# Mutating a minibinder against carboxymuconolactone decarboxylase

The starting design is an 80-residue minibinder that lays its second and third helices across a mostly helical patch of its target, carboxymuconolactone decarboxylase from Actinomycetes. All structures and binding effects here are computed, not measured, and could be mistaken.

Target sequence: MTVETSLTPAVVDRAAGYRTLDEYQDEATQLAALPALERIAPGFPDWIVTSLFGGTYQRPGLTPAERQLVNIATLAVLGGVDPQLTGHIRSALRVGLSREQVVEVLVHQAPYIGAPKALAALRVAAATFEGLDAQ

Starting design: SPRDERVERVKRAAERLREAVENDEGVEENYEEYIRALRNFYKHLGEDDDDEGEEEIDEAIDELREEVDELMAEYDERRQ

Here is the predicted structure of the unmutated complex.
């Protein structure tokens, strides 16, 4: 019996990348970030969109929500990337994760990444939720 | 065509941006419109049945991006 998920050569699709980005971020959020990044590092935002959203996000096997669980856990481990963690928490909610699920991911991380990083990530989540409630 | 319209929007936004830079007025707003037009162009690649001239259009857009990048770098430097 063949494994259902196959490993095929990755296809990078620029158009799909920008369409997928719209699923995770509204236009206002994108315009807050992309112009400044393009200005300081021309072509890099396009590379990020095409390689990430137009590349790995196009692979089968994980739903958009599942990908955001992975991303949130990874960013919590890294630490020091609060803007990215904030953005990915917003994206997680946009693709159907609940606030409770976001919190549960970060709580579950505590025994793996240590309480200080888990608490820092939880503070980012709290601030993100508060910002959304003020809108 | 819809593709031609999207290309024209990028070109027009770049022209307005050059004017904004020359006048030192409305630069950020016009840069955001340029980025929006460019995003819209890339988002709809491959949606048209007519692929004629696609490579030439892609090259023209890349050249325009380089010109805008230089324009903005010069603008940002003089504001320091």
């Amino acid at each position: 019996m063949t494994v259902e998920t196959s490993l095929t050569p990755a296809v990078v699709d620029r158009a799909a990348g920008y369409r997928t980005l719209d699923e995770y971020q509204d236009e206002a959020t994108q315009l807050a970030a992309l112009p400044a990044l393009e200005r300081i590092a021309p072509g890099f935002p396009d590379w990020i969109v095409t390689s990430l959203f137009g590349g790995t996000y196009q692979r089968p096997g994980l739903t958009p929500a599942e990908r955001q669980l992975v991303n949130i856990a990874t960013l919590a481990v890294l630490g020091g990337v609060d803007p990215q963690l904030t953005g990915h928490i917003r994206s997680a909610l946009r693709v159907g994760l609940s606030r409770e699920q976001v919190v549960e991911v970060l709580v579950h991380q505590a025994p793996y990444i240590g309480a200080p990083k888990a608490l820092a990530a939880l503070r980012v989540a709290a601030a993100t939720f508060e910002g959304l409630d003020a809108q | 065509s819809p593709r031609d319209e999207r290309v024209e929007r990028v070109k027009r936004a770049a022209e307005r941006l050059r004017e904004a830079v020359e006048n030192d007025e409305g630069v950020e707003e016009n840069y955001e419109e340029y980025i929006r037009a460019l995003r819209n162009f890339y988002k709809h690649l491959g949606e048209d049945d007519d692929d004629e001239g696609e490579e030439e259009i892609d090259e023209a857009i890349d050249e325009l991006r380089e010109e805008v990048d230089e324009l903005m770098a010069e603008y940002d430097e003089r504001r320091q």

On the binder's helix 2, Y31 and I35 rest against target P35, while R39, Y42 and K43 gather around target Y18. From helix 3, R65 pairs with target E38, and M72 and D76 meet the target's own R39. Each variant is built on and compared with the current lead, meaning the best design so far. Mutations always refer to the binder.

## R79Y

Binder R79, on helix 3, sits near target R39, another positive charge. With tyrosine in its place, the predicted interaction is undisturbed. The new ring finds no lasting contact, and the repulsion it removes is probably minor. The starting design remains the current lead.

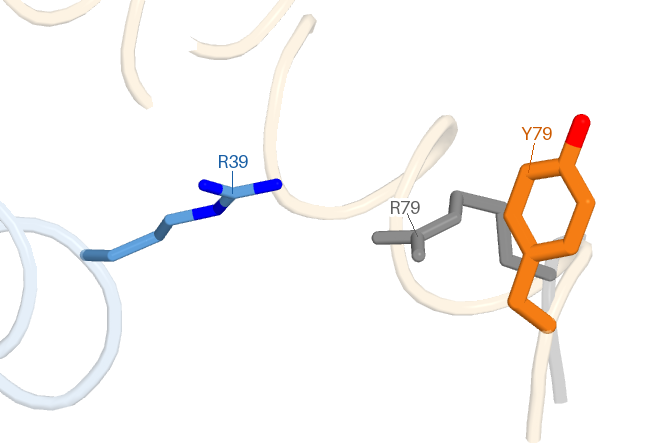
R79Y beside target R39, with the old side chain in gray, the new one in orange and the target in blue. Throughout, dashed lines are the polar contacts of just the one model drawn; the description keeps to bonds found in a majority of the models.

## Y42F

On helix 2, Y42 leans against target R14 and Y18. Scoring Y42F suggests unchanged binding, and the mutation is set aside. Phenylalanine keeps the same neighbors, so the hydroxyl appears dispensable at this stage.

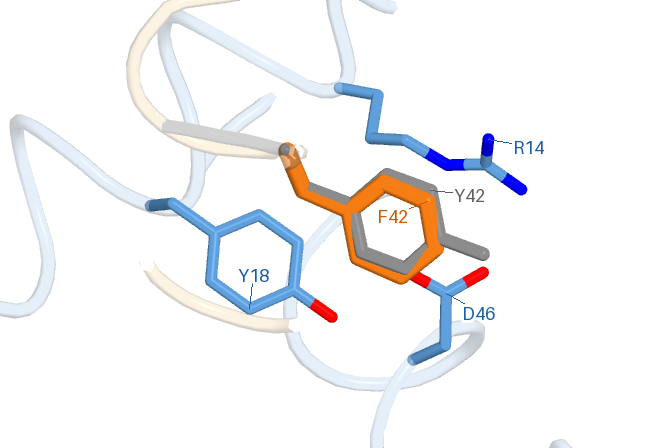
Y42F with target R14, Y18 and D46.

## R39F

Binder R39, on helix 2, touches target Y18, forms salt bridges with target D22 and E27, and hydrogen-bonds to target Q30. R39F makes no real difference to predicted complex formation, so arginine stays. The ring lies against target Y18 and L34, and this nonpolar contact may offset the lost polar ones.

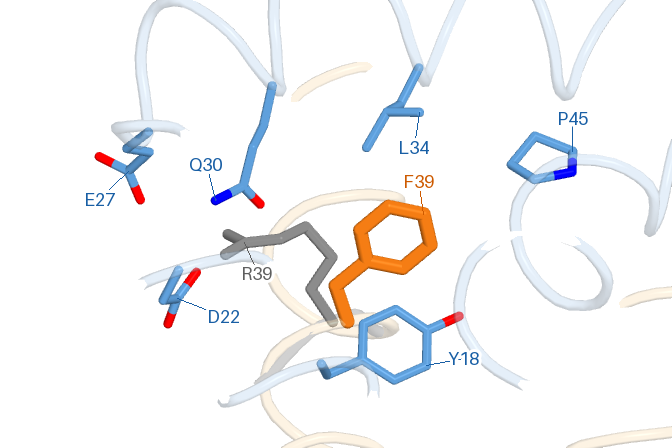
R39F among target Y18, D22, E27, Q30 and L34.

## L45Y and E47F

In the binder's loop, L45 grazes target R14, A15 and R19, while E47 forms a salt bridge with that same R19. Making both aromatic leaves the modelled interaction much as it was, and neither is kept. Y45 only brushes target A15, and F47 rests on target R19, apparently a fair trade for the charge pair.

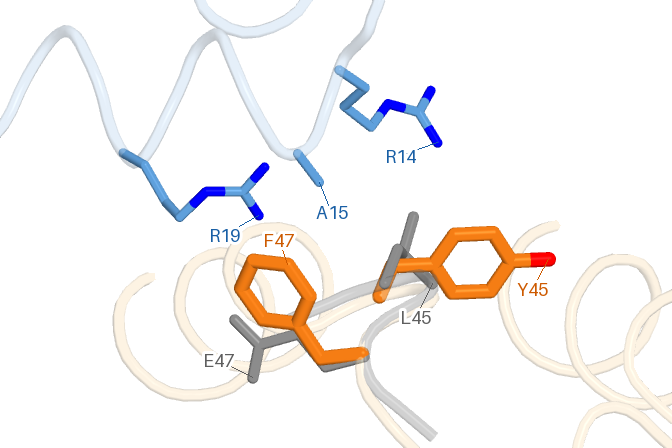
L45Y and E47F near target R14, A15 and R19.

## I35W

I35 points from helix 2 toward target P35 and E38. The calculation for I35W suggests better binding, and this variant becomes the current lead. Tryptophan keeps those contacts and extends to target L31, L34 and P45. Its broad ring probably covers nonpolar surface that the short, branched isoleucine cannot reach.

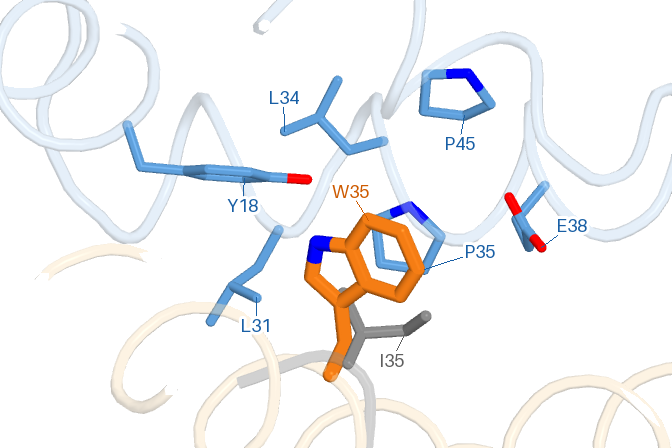
I35W with target L31, L34, P35, E38 and P45.

## E28V and Y31H

On helix 2, E28 forms a salt bridge with target R39, and Y31 lies against target P35 and R39. The predicted consequence of mutating both is a loss in binding, so the pair is dropped. V28 hardly reaches the arginine, H31 keeps the tyrosine's neighbors, and binder W35 loses touch with target E38. The missing salt bridge is a plausible cause, though this variant cannot separate the mutations.

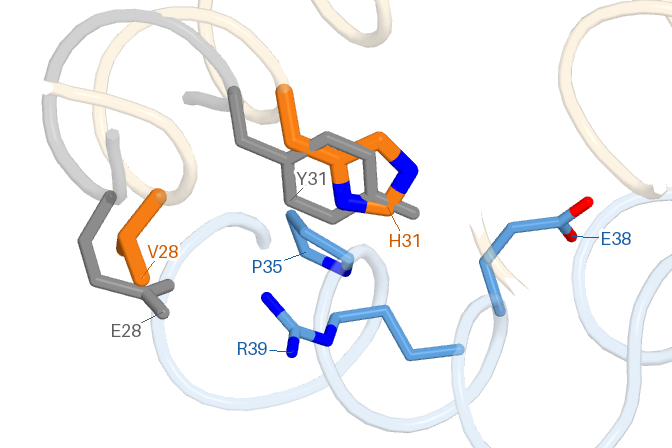
E28V and Y31H beside target P35, E38 and R39.

## D58E

D58, on helix 3, has no stable contact with the target. Due to D58E, the predicted interaction is reinforced, and the mutation joins W35 in the current lead. Glutamate is one carbon longer, which seems enough to reach target R14 and form a salt bridge. Binder D62 now pairs with that arginine too, binder Y42 hydrogen-bonds to it, and binder E47 recovers its salt bridge to target R19.

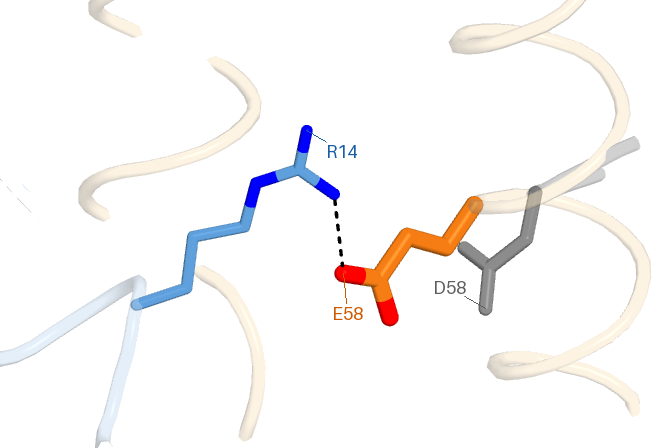
D58E and target R14.

## W35L

In the current lead, W35 covers target L34, P35 and E38. Scoring W35L suggests similar binding, and tryptophan stays. Leucine holds on to target L34 and P35, while several nearby contacts rearrange. An aromatic ring may matter less here than reaching target L34, which the original isoleucine does not do.

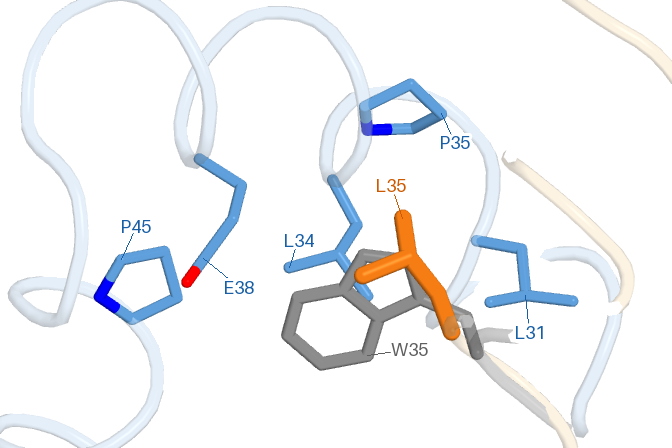
W35L against target L31, L34, P35, E38 and P45.

## E47D

E47D shortens the loop residue that pairs with target R19. It makes little difference to computed complex formation and is not carried forward. Aspartate only skims the arginine, so this salt bridge seems to contribute little, as is common for charge pairs exposed to water.

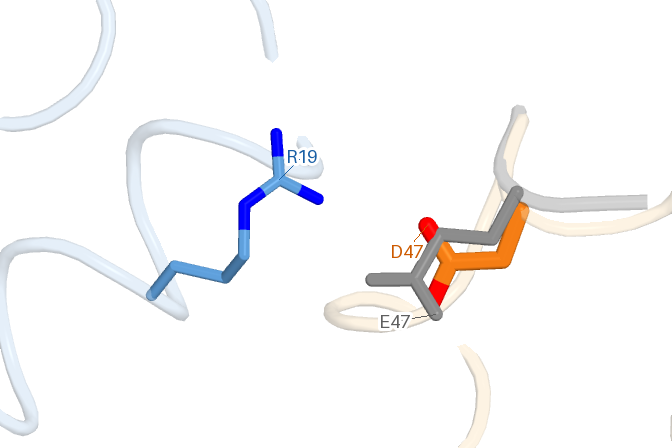
E47D next to target R19.

## W35Y and M72W

Binder W35 sits on target L34, P35 and E38, and M72, on helix 3, touches target R39. With these mutations together, the predicted interaction is undermined, and the current lead stands. Y35 keeps target L34 and P35 but loses E38. W72 still meets target R39, but binder D76 loses its salt bridge there. Either a hydroxyl near nonpolar surface or extra bulk beside the arginine could be responsible.

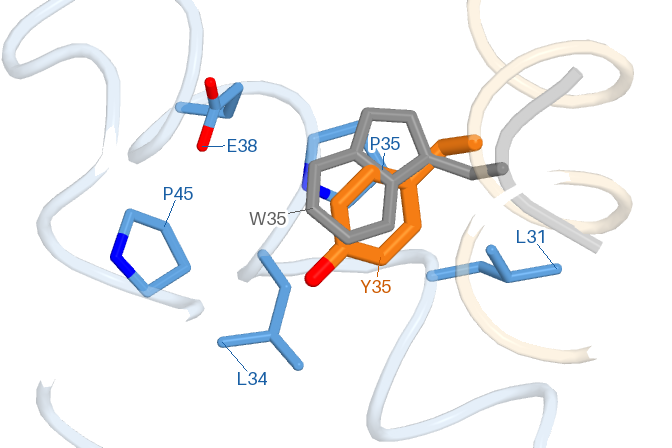
W35Y with target L31, L34, P35, E38 and P45.

## W35F

This variant changes only W35, on its patch of target L34, P35 and E38. Modelling W35F suggests unchanged binding, so tryptophan is retained. Phenylalanine touches the same residues, supporting the idea that a smaller hydrophobic side chain is enough if it reaches target L34.

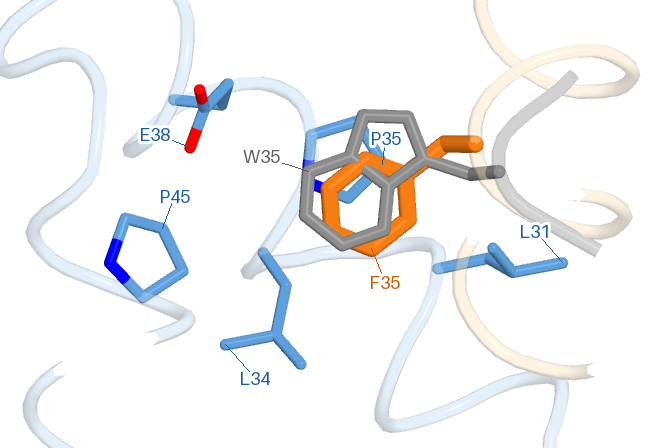
W35F among target L31, L34, P35, E38 and P45.

## L45F and D62R

Loop residue L45 lightly brushes target R14, A15 and R19, and D62, on helix 3, forms a salt bridge with target R14. The predicted consequence of this pair is a large loss in binding, and both mutations are discarded.

F45 only grazes target A15, and R62 finds no steady partner. Binder Y42 also loses its hydrogen bond to target R14, and binder R65 its salt bridge to target D46. Reversing a charge beside an arginine is the likelier cause, especially as an aromatic residue at position 45 is tolerated in an earlier variant, but neither mutation is tested alone.

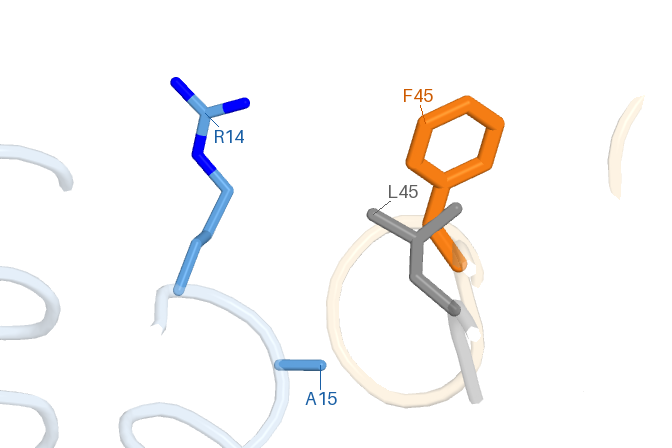
L45F near target R14 and A15.

## D69H

D69, on helix 3, touches target P42 and E38, despite sharing the latter's negative charge. Due to D69H, the modelled interaction is weakened, so aspartate stays. Histidine keeps only the contact with target P42, and binder R65 loses its salt bridge to target D46. The aspartate may help position R65, a benefit that could outweigh the repulsion.

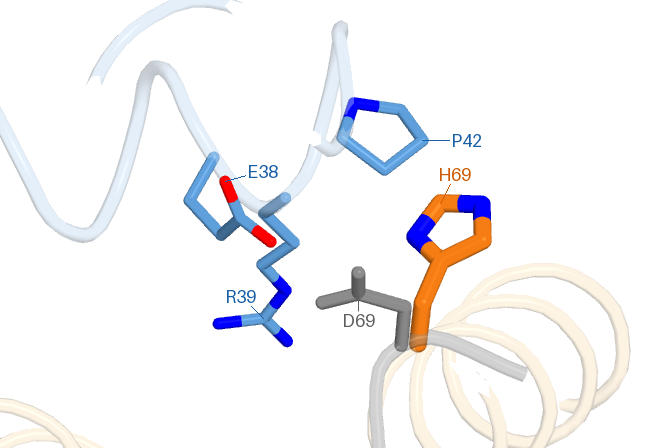
D69H with target E38, R39 and P42.

## Y31A

Binder Y31 rests on target P35 and R39 and now hydrogen-bonds to the proline's backbone. Scoring Y31A suggests about the same binding, and the current lead is unchanged. Alanine has no lasting target contact, and binder W35 slips off target E38, so the contacts do not explain this tolerance. It does cast more suspicion on E28V in the earlier pair, although histidine and alanine need not behave alike.

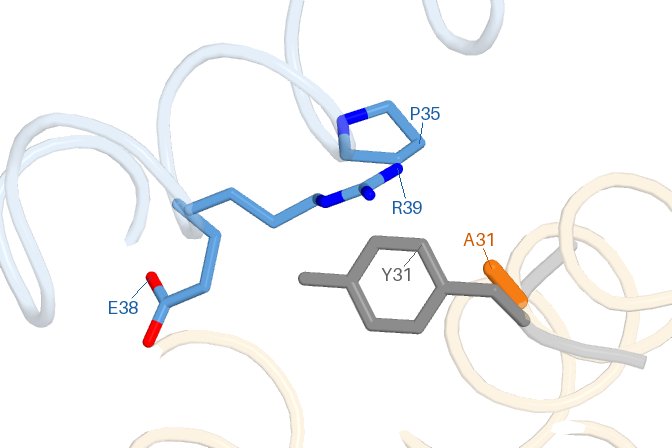
Y31A beside target P35, E38 and R39.

## E32I and R39L

On helix 2, E32 just reaches target L31, while binder R39 touches target Y18 and Q30 and pairs with target D22 and E27. Together, the mutations bring a predicted gain in complex formation, and both enter the current lead.

I32 settles against target L31 and P35, L39 keeps the contact with target Y18, and binder L45 gains a backbone hydrogen bond to target R19. Isoleucine plausibly suits this nonpolar patch better than glutamate, and R39F already hints that the arginine's salt bridges are replaceable. Still, the credit belongs to the pair.

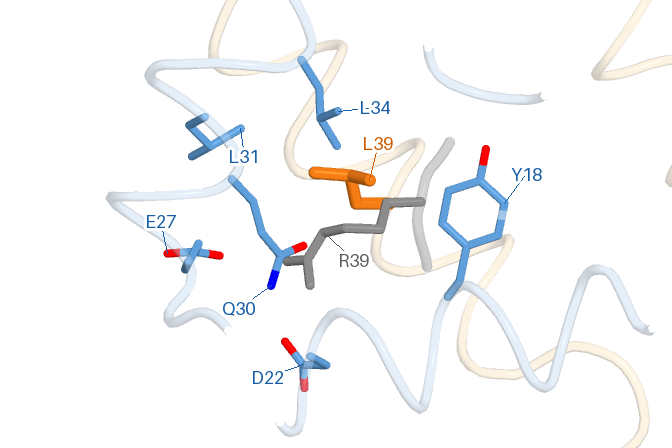
R39L among target Y18, D22, E27, Q30, L31 and L34.

## W35I and E47W

Binder W35 covers target L34, P35 and E38, and loop residue E47 pairs with target R19. Due to these mutations, the predicted interaction is severely undermined, and neither is kept. I35 misses target L34, W47 lies against target R19 without a salt bridge, and binder Y31 loses its hydrogen bond to the target backbone. The earlier gain from I35W points to position 35, though the bulky loop residue may add to the damage.

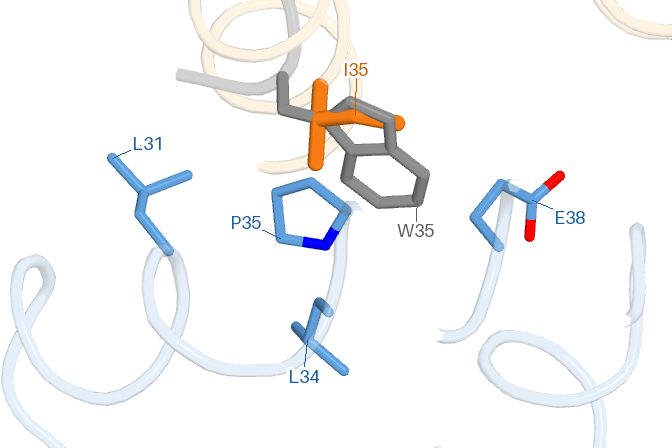
W35I with target L31, L34, P35 and E38.

## The design with E32I, I35W, R39L and D58E

The best design overall carries these mutations. It is predicted to bind far better than the start, and its interface is modelled with confidence.

Final sequence: SPRDERVERVKRAAERLREAVENDEGVEENYIEYWRALLNFYKHLGEDDDDEGEEEIEEAIDELREEVDELMAEYDERRQ

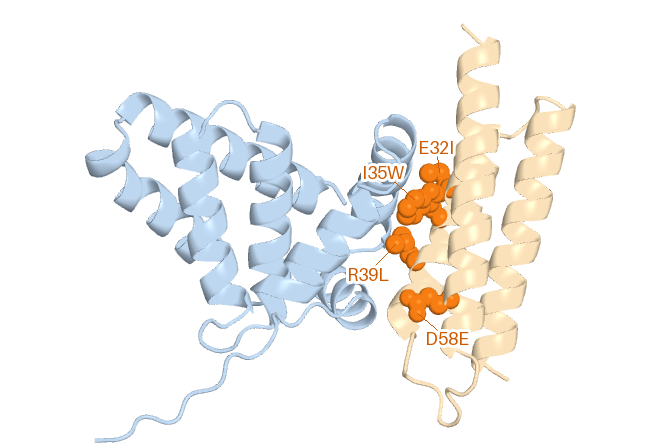
The final complex, with the target in pale blue, the binder in pale orange and the side chains that differ from the start as orange spheres.

## What this target wants from a binder

The predictions favor a hydrophobic face on helix 2 over target L31, L34 and P35. Binder position 35 does best with a side chain that reaches target L34: tryptophan, phenylalanine and leucine fare alike, while isoleucine falls short. Isoleucine at 32 is favored together with leucine at 39, which joins the ring at 42 against target Y18.

Around that face, the predictions favor acidic residues near the target's arginines. Target R14 is best served by glutamate at 58, accompanied by binder D62. Target R39 pairs with binder E28 and D76, and the variants that lose either bridge fare worse, though each carries a second mutation. Aspartate is also preferred to histidine at 69, even beside a like charge.

Binder positions 31 and 79 look more forgiving, as does the loop's salt bridge to target R19. The clearest things to avoid are isoleucine at 35 and shortening the acid at 58. On the less direct evidence of paired mutations, the predictions also argue against a positive charge at 62 and against combining tyrosine at 35 with tryptophan at 72.